Q: What are the two sequences?

A: The target is a hydrogenase maturation protease from Bacteroidota, possibly a single domain: MLSPLSKLLNNPPGEILFVGIGNILRSDDGVGVYISNHIRPSEFISSLTVETSIENYIGKINKSDPGILILIDCVDFGQKPGYIELVPADKLTDLTFHTHNISLKKISELFNMPVLILGIQPVNTSFGEELTPVIKKTASIVLNLINKG

The starting minibinder has 77 residues: MTFAEELAREMFKKFLKKMRRRRRAFAAAVADLDPAERAAYMKLFDNFAPRAVRKMKRRLRRMVRRHRRGGKGRRRR

Computed backbone of the complex, before any changes:
Amino acid sequence: MLSPLSKLLNNPPGEILFVGIGNILRSDDGVGVYISNHIRPSEFISSLTVETSIENYIGKINKSDPGILILIDCVDFGQKPGYIELVPADKLTDLTFHTHNISLKKISELFNMPVLILGIQPVNTSFGEELTPVIKKTASIVLNLINKG
Amino acid sequence: MTFAEELAREMFKKFLKKMRRRRRAFAAAVADLDPAERAAYMKLFDNFAPRAVRKMKRRLRRMVRRHRRGGKGRRRR
Repeated sequence: MLSPLSKLLNNPPGEILFVGIGNILRSDDGVGVYISNHIRPSEFISSLTVETSIENYIGKINKSDPGILILIDCVDFGQKPGYIELVPADKLTDLTFHTHNISLKKISELFNMPVLILGIQPVNTSFGEELTPVIKKTASIVLNLINKG
Repeated sequence: MTFAEELAREMFKKFLKKMRRRRRAFAAAVADLDPAERAAYMKLFDNFAPRAVRKMKRRLRRMVRRHRRGGKGRRRR
């Protein structure tokens, strides 16, 4: 269950900016992008799709000054496919699927607000343009929670 | 103290007040998590704050400096 995410959505510490990370040509590695593209913006919820280029958005994100930053990305938790967890960025050490030479932990230190990772355990990240059925279901659960309001 | 310096002081006070308000809201949002999880979330907030304060101070100093160097406006004829 995504209890911390639900609580943040119900009592946001300012704007919550969701950032979609991933490669849409790598099957489930596109899940972050899929989710961020389907988030419905509202007074306290915004989204930004960066795919594999988050380092190019650091200045833009800091200038917009959200109260909290939630990066949506595939993460290898060593759990069953479809497992999802919201974690502080500095708690993820070596388990993220990095799209660049720079780790998400190192990149998170460049932001001026708290950074959390919404990590999703993939079924596979081989070449492919579609999410697996398991991961598409997980994405729907997340989107229903975010877009509920 | 110049007008620009007074404005920068007011902006900094508002920045700090906003940071405190956001911290309180964040703390309330994670209050019911297990103690270890809650501590990790709050540490995240407290780790970035010094960097954010330094960056805001530099930005405000630059703003004050530009206002003073805009001295061409001071010699308006």

Q: Where is the site?

A: Binder helix 1 lies along the target's L8, P13 and I68, and helix 2 crosses its P88 and N112 to L116. Charged target residues, including K7, D65 and D90, border this surface. All structures and binding effects here are model predictions, not experimental findings.

Q: Each round mutates the best binder so far, the parent sequence. What comes of N47L, where the asparagine only grazes the target's D90?

A: Computed binding goes down sharply, and no reliable pose emerges. Leucine may be a poor neighbour for a carboxylate, though so faint a contact hardly explains the size of the loss.

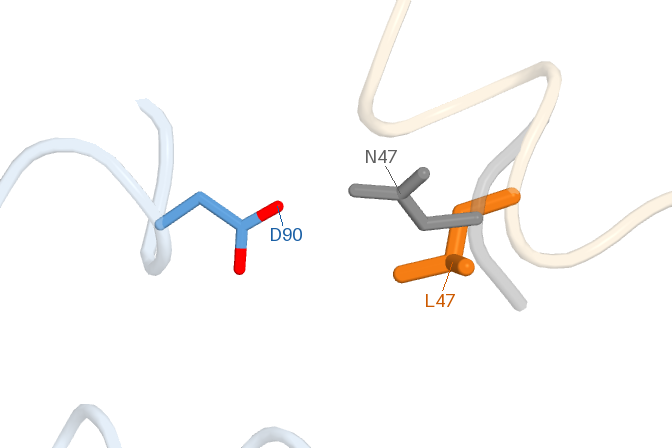
N47L near the target's D90, with the old side chain gray, the new one orange and target residues blue. Here and below, any dashes link polar atoms that lie close in one sampled model; only those that persist from model to model count as bonds in the text.

Q: And L44K? That leucine rests on the target's P88, P114 and V115.

A: It is predicted to be strongly deleterious, leaving the pose uncertain. Partly burying a charge among these nonpolar residues is probably costly.

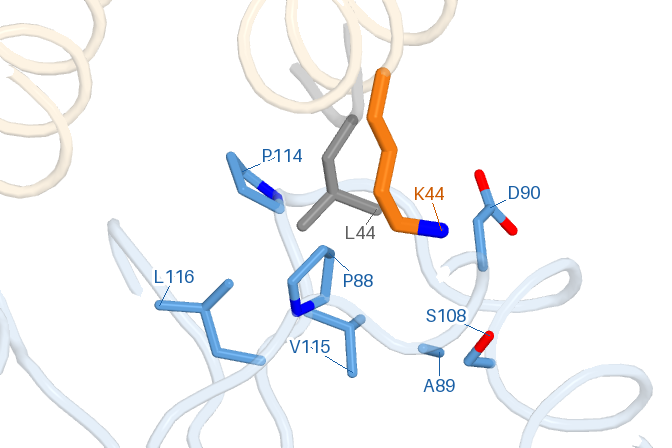
L44K with the target's P88, D90, P114 and V115.

Q: In A25F+F45N, the alanine touches the target's P13 and the phenylalanine its P114. What happens?

A: Predicted binding falls steeply, without a dependable pose. F25 might crowd P13, or N45 might give up nonpolar packing; the effects cannot be separated.

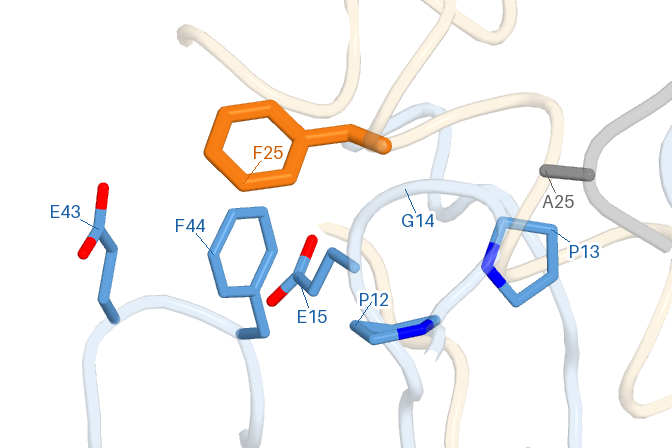
A25F overlaid on the earlier pose, near the target's P12, P13 and G14.

Q: Y41H replaces a tyrosine that hydrogen-bonds to the target's L86 backbone and lies against P88 and L116. How does it fare?

A: Computed binding goes down, and the placement is unclear. A smaller, more polar ring plausibly covers this hydrophobic patch less well.

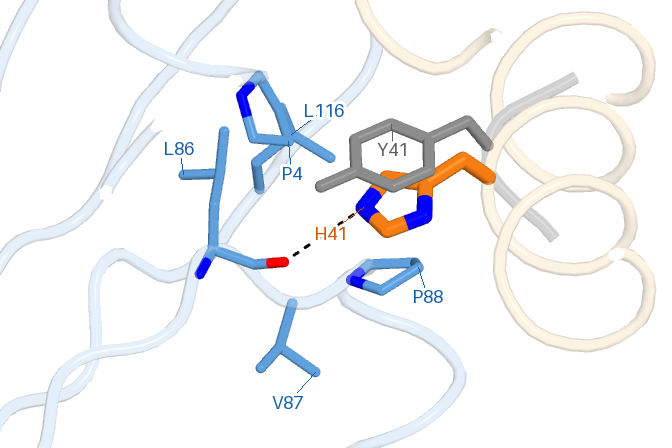
Y41H with the target's L86, P88 and L116.

Q: What about L44F+R54E? L44 sits on the target's P88, P114 and V115, while R54 has no lasting contact.

A: The pair is predicted to be deleterious, with no trustworthy pose. Phenylalanine may be too bulky here, but the charge reversal could also contribute.

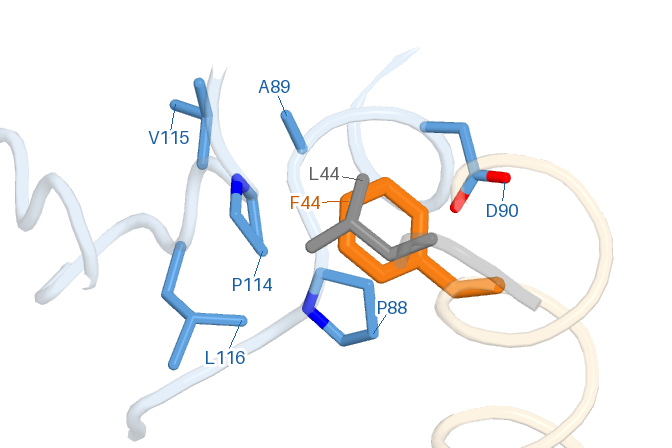
L44F with the target's P88, P114 and V115.

Q: F26 nestles among the target's L8, P13, I68 and P114. What does F26E do?

A: The computed loss is large, and the binder has no settled position. Glutamate would put a charge into a greasy hollow, presumably at a high cost in lost hydration.

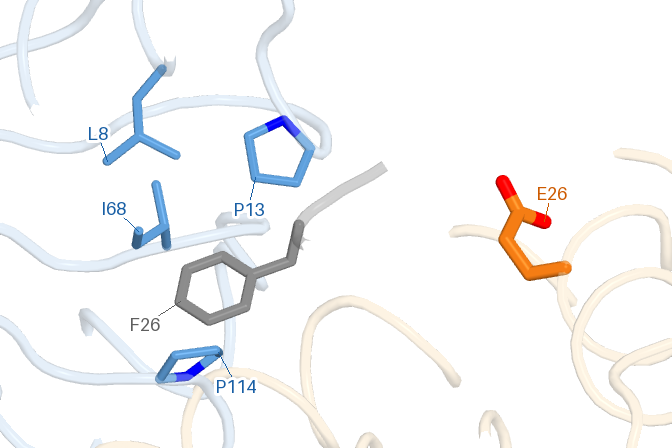
F26E overlaid on the earlier pose, among the target's L8, P13, I68 and P114.

Q: F26I+L44K changes that same phenylalanine and the leucine on the target's P88. The result?

A: It is predicted to be strongly deleterious, and the pose is unresolved. L44K causes a large drop alone, so this says little about I26.

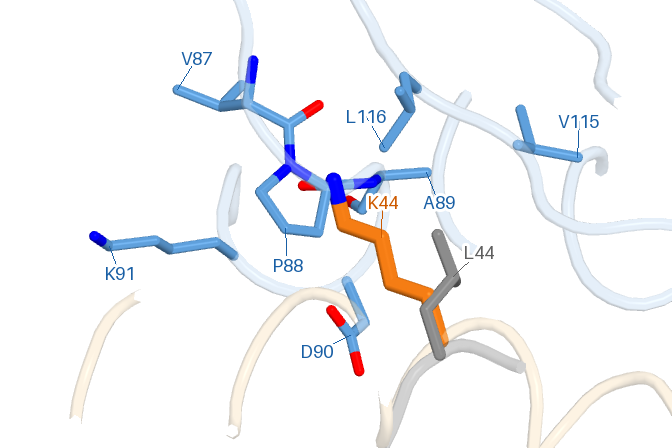
L44K overlaid on the earlier pose, near the target's P88, D90 and V115.

Q: How about A40K, where the alanine just brushes the target's P88?

A: It is predicted to be neutral. K40 lies against P88 and K91, while the binder's A28 backbone hydrogen-bonds to the target's N11 and its L33 meets K7. Nearby like charge may offset the added packing. A40 stays.

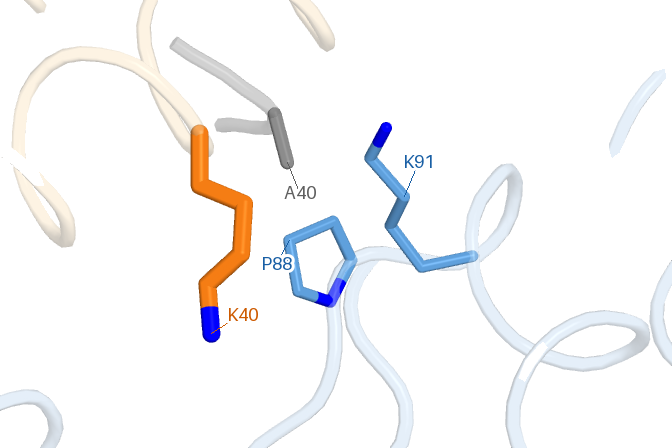
A40K with the target's P88 and K91.

Q: What does L44H make of the leucine's seat on the target's P88, P114 and V115?

A: Computed binding goes up. Histidine keeps that packing and hydrogen-bonds to D90 and the V115 backbone; the binder's A29 also reaches the target's K7. A compact ring with polar nitrogens seems suited to this boundary between nonpolar and polar surface. H44 joins the parent sequence.

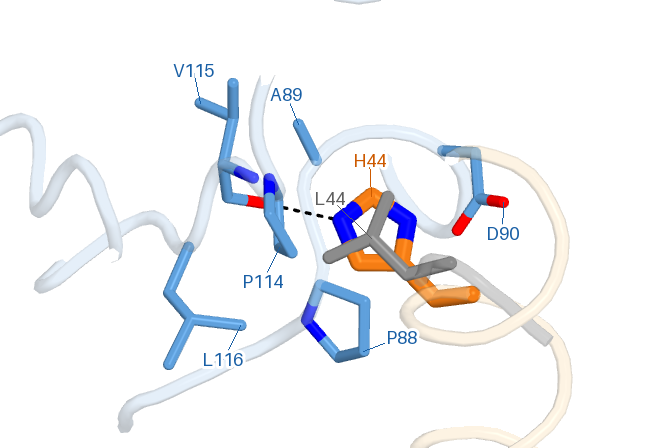
L44H with the target's P88, D90, P114 and V115.

Q: D32Q+H44R alters that histidine and an aspartate salt-bridged to the target's K7. What follows?

A: A large fall in predicted binding, with no convincing pose. Glutamine cannot form the salt bridge, and arginine may fit as poorly as lysine at 44. Either could be responsible.

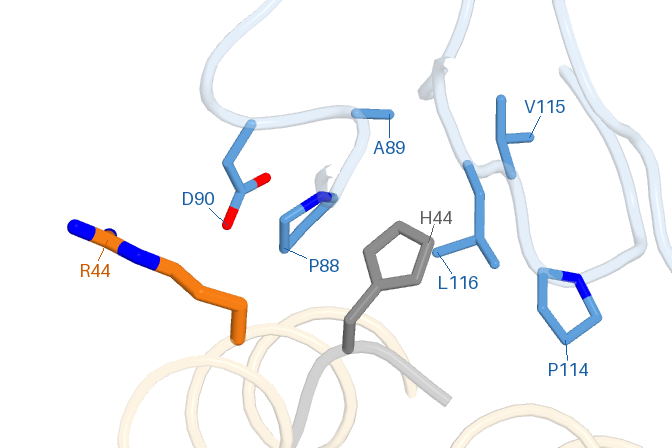
H44R with the target's P88, D90 and V115.

Q: In the parent sequence, R22 lies on the target's P13 and hydrogen-bonds to its backbone. What about R22W?

A: Computed binding holds roughly level. Tryptophan spreads over P13 to I16, G67 and I68, with small contact gains elsewhere on helix 1. Broad packing may make up for the lost hydrogen bond. R22 is retained.

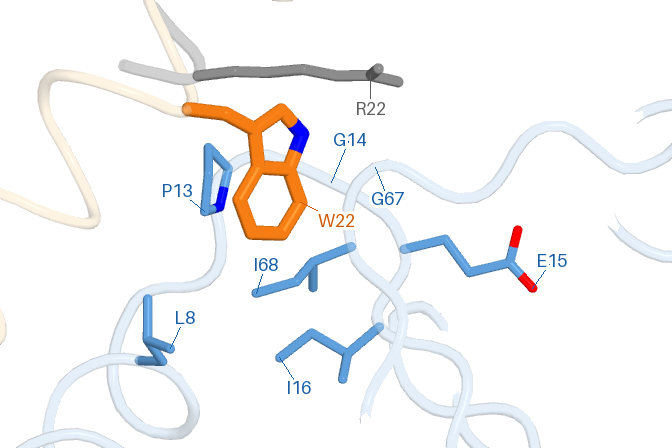
R22W with the target's P13, G14, I16, G67 and I68.

Q: H44L+F48I changes the histidine bonded to the target's D90 and V115, and a phenylalanine on its N112, M113 and P114. What is the effect?

A: Together they are predicted to be strongly deleterious. L44 still packs but loses the hydrogen bonds, and I48 no longer reaches P114. Leucine is already known to rank below histidine here; the share due to I48 is unclear.

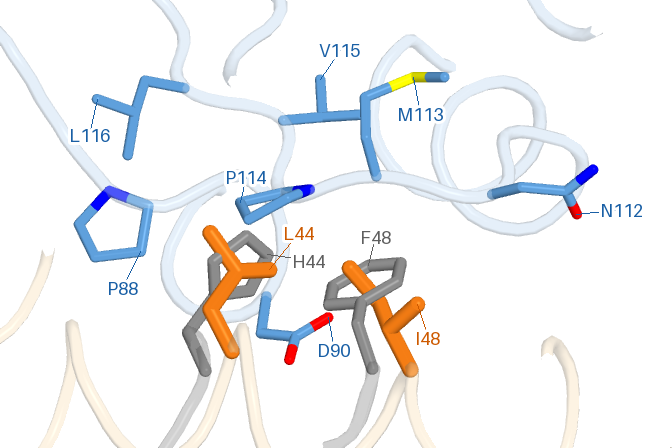
H44L+F48I with the target's D90, N112, M113, P114 and V115.

Q: And R22K, at the arginine bonded to the target's P13 backbone?

A: Computed binding drops steeply. Lysine touches P13 but lacks the hydrogen bond. Since tryptophan is tolerated, charge alone seems insufficient; a broad, flat group may be what counts.

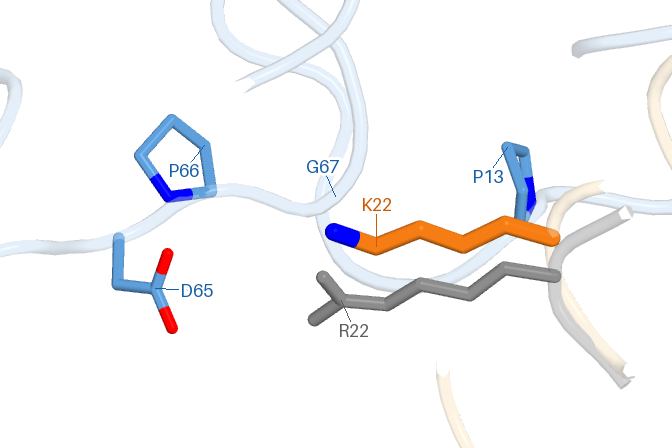
R22K with the target's P13, D65 and G67.

Q: A25L+F45W enlarges the residues touching the target's P13 and P114, respectively. How does it do?

A: The pair is predicted to be beneficial and enters the parent sequence. Each keeps its proline partner, while the binder's F26 gains contact with P114 and its N47 hydrogen-bonds to D90. Fuller nonpolar packing may be the reason, though neither mutation can be credited alone.

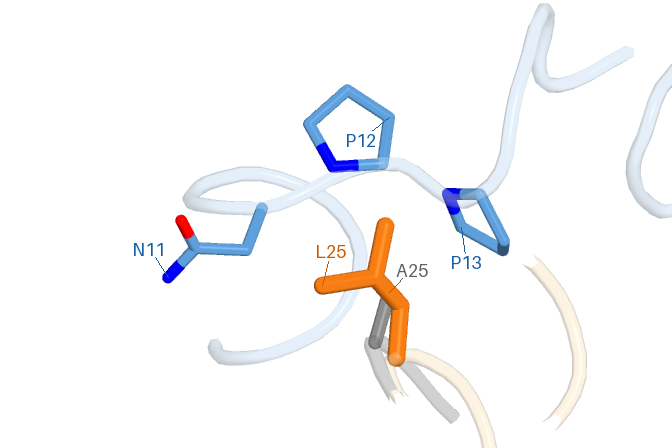
A25L with the target's N11, P12 and P13.

Q: In A29L+K43N, the alanine sits against the target's K7 and L8, and the lysine skims D90. What happens?

A: Predicted binding goes down substantially. The new residues have the same partners, but the binder's R22 loses its packing on P13 and G67. Leucine might wedge helix 1 away, although removing a positive charge near D90 could also matter.

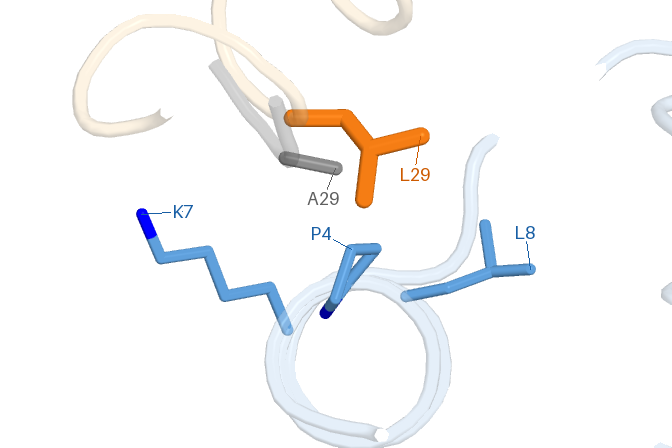
A29L with the target's P4, K7 and L8.

Q: What of F48Y+K55R? F48 covers the target's N112 to P114, and K55 hydrogen-bonds to N112.

A: This is predicted to be neutral and is not carried forward. Y48 adds a hydrogen bond to the S108 backbone, and R55 bonds to the N112 backbone. The binder's F26 and Y41 gain packing, but its K18 and R22 lose salt bridges to D65, so the changes may cancel.

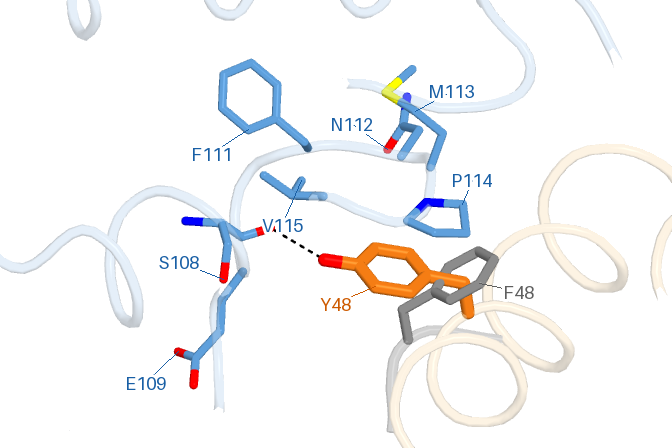
F48Y with the target's S108, N112, M113 and P114.

Q: Y41F+K55E changes the tyrosine on the target's L86, P88 and L116, and the lysine bonded to N112. The outcome?

A: Computed binding goes up, and both are kept. F41 gives up the L86 hydrogen bond and packs against V87, P88 and L116. E55 scarcely reaches N112, while the binder's R51 bonds to the E109 backbone. Hydrophobic cover at 41 may matter more than the hydroxyl, consistent with Y41H, but neither mutation is tested alone.

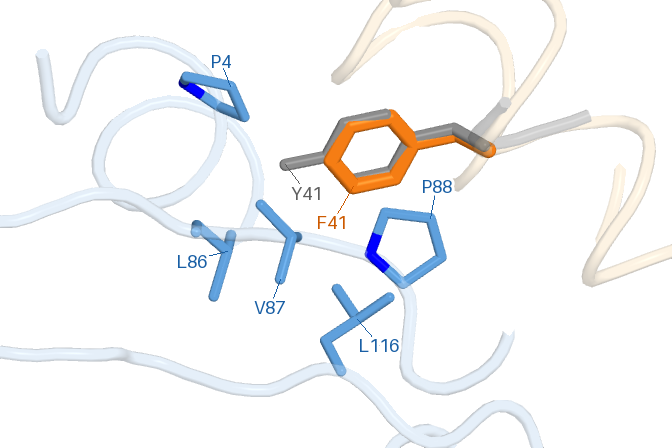
Y41F with the target's L86, V87, P88 and L116.

Q: Which design is best overall?

A: The one carrying A25L+Y41F+L44H+F45W+K55E, predicted to bind far better than the start, with a confidently modelled interface: MTFAEELAREMFKKFLKKMRRRRRLFAAAVADLDPAERAAFMKHWDNFAPRAVREMKRRLRRMVRRHRRGGKGRRRR

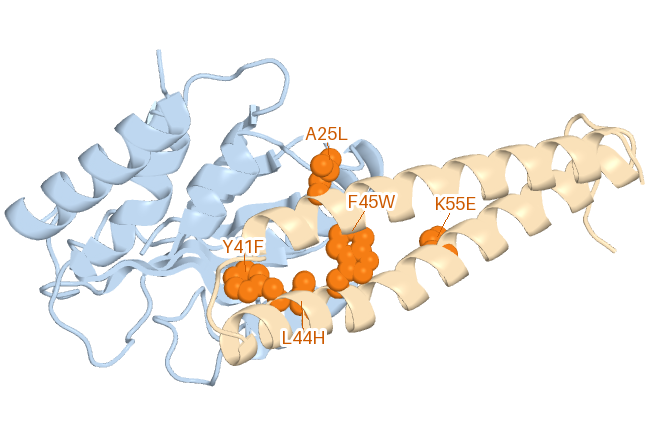
The final complex, with the target pale blue, the binder pale orange and side chains that differ from the start as orange spheres.

Q: What does this target want from a binder?

A: The predictions favor a nonpolar, largely aromatic core: binder F26 on the target's I68, P114 and L116, F41 on V87, P88 and L116, and F48 on N112 to P114. L25 and W45, supported only as a pair, cover P13 and P114. The clearest single gain is histidine at 44, which packs while hydrogen-bonding to D90 and the V115 backbone.

At the rim, they favor arginine or tryptophan at binder position 22, asparagine at 47 and, tentatively, a small residue at 29. The best design also keeps salt bridges from K18 and R22 to the target's D65, and from D32 to its K7.

They disfavor glutamate at 26, lysine at 22 or 44, histidine at 41 and leucine at 47. Extra contacts alone, as with A40K, need not raise predicted binding.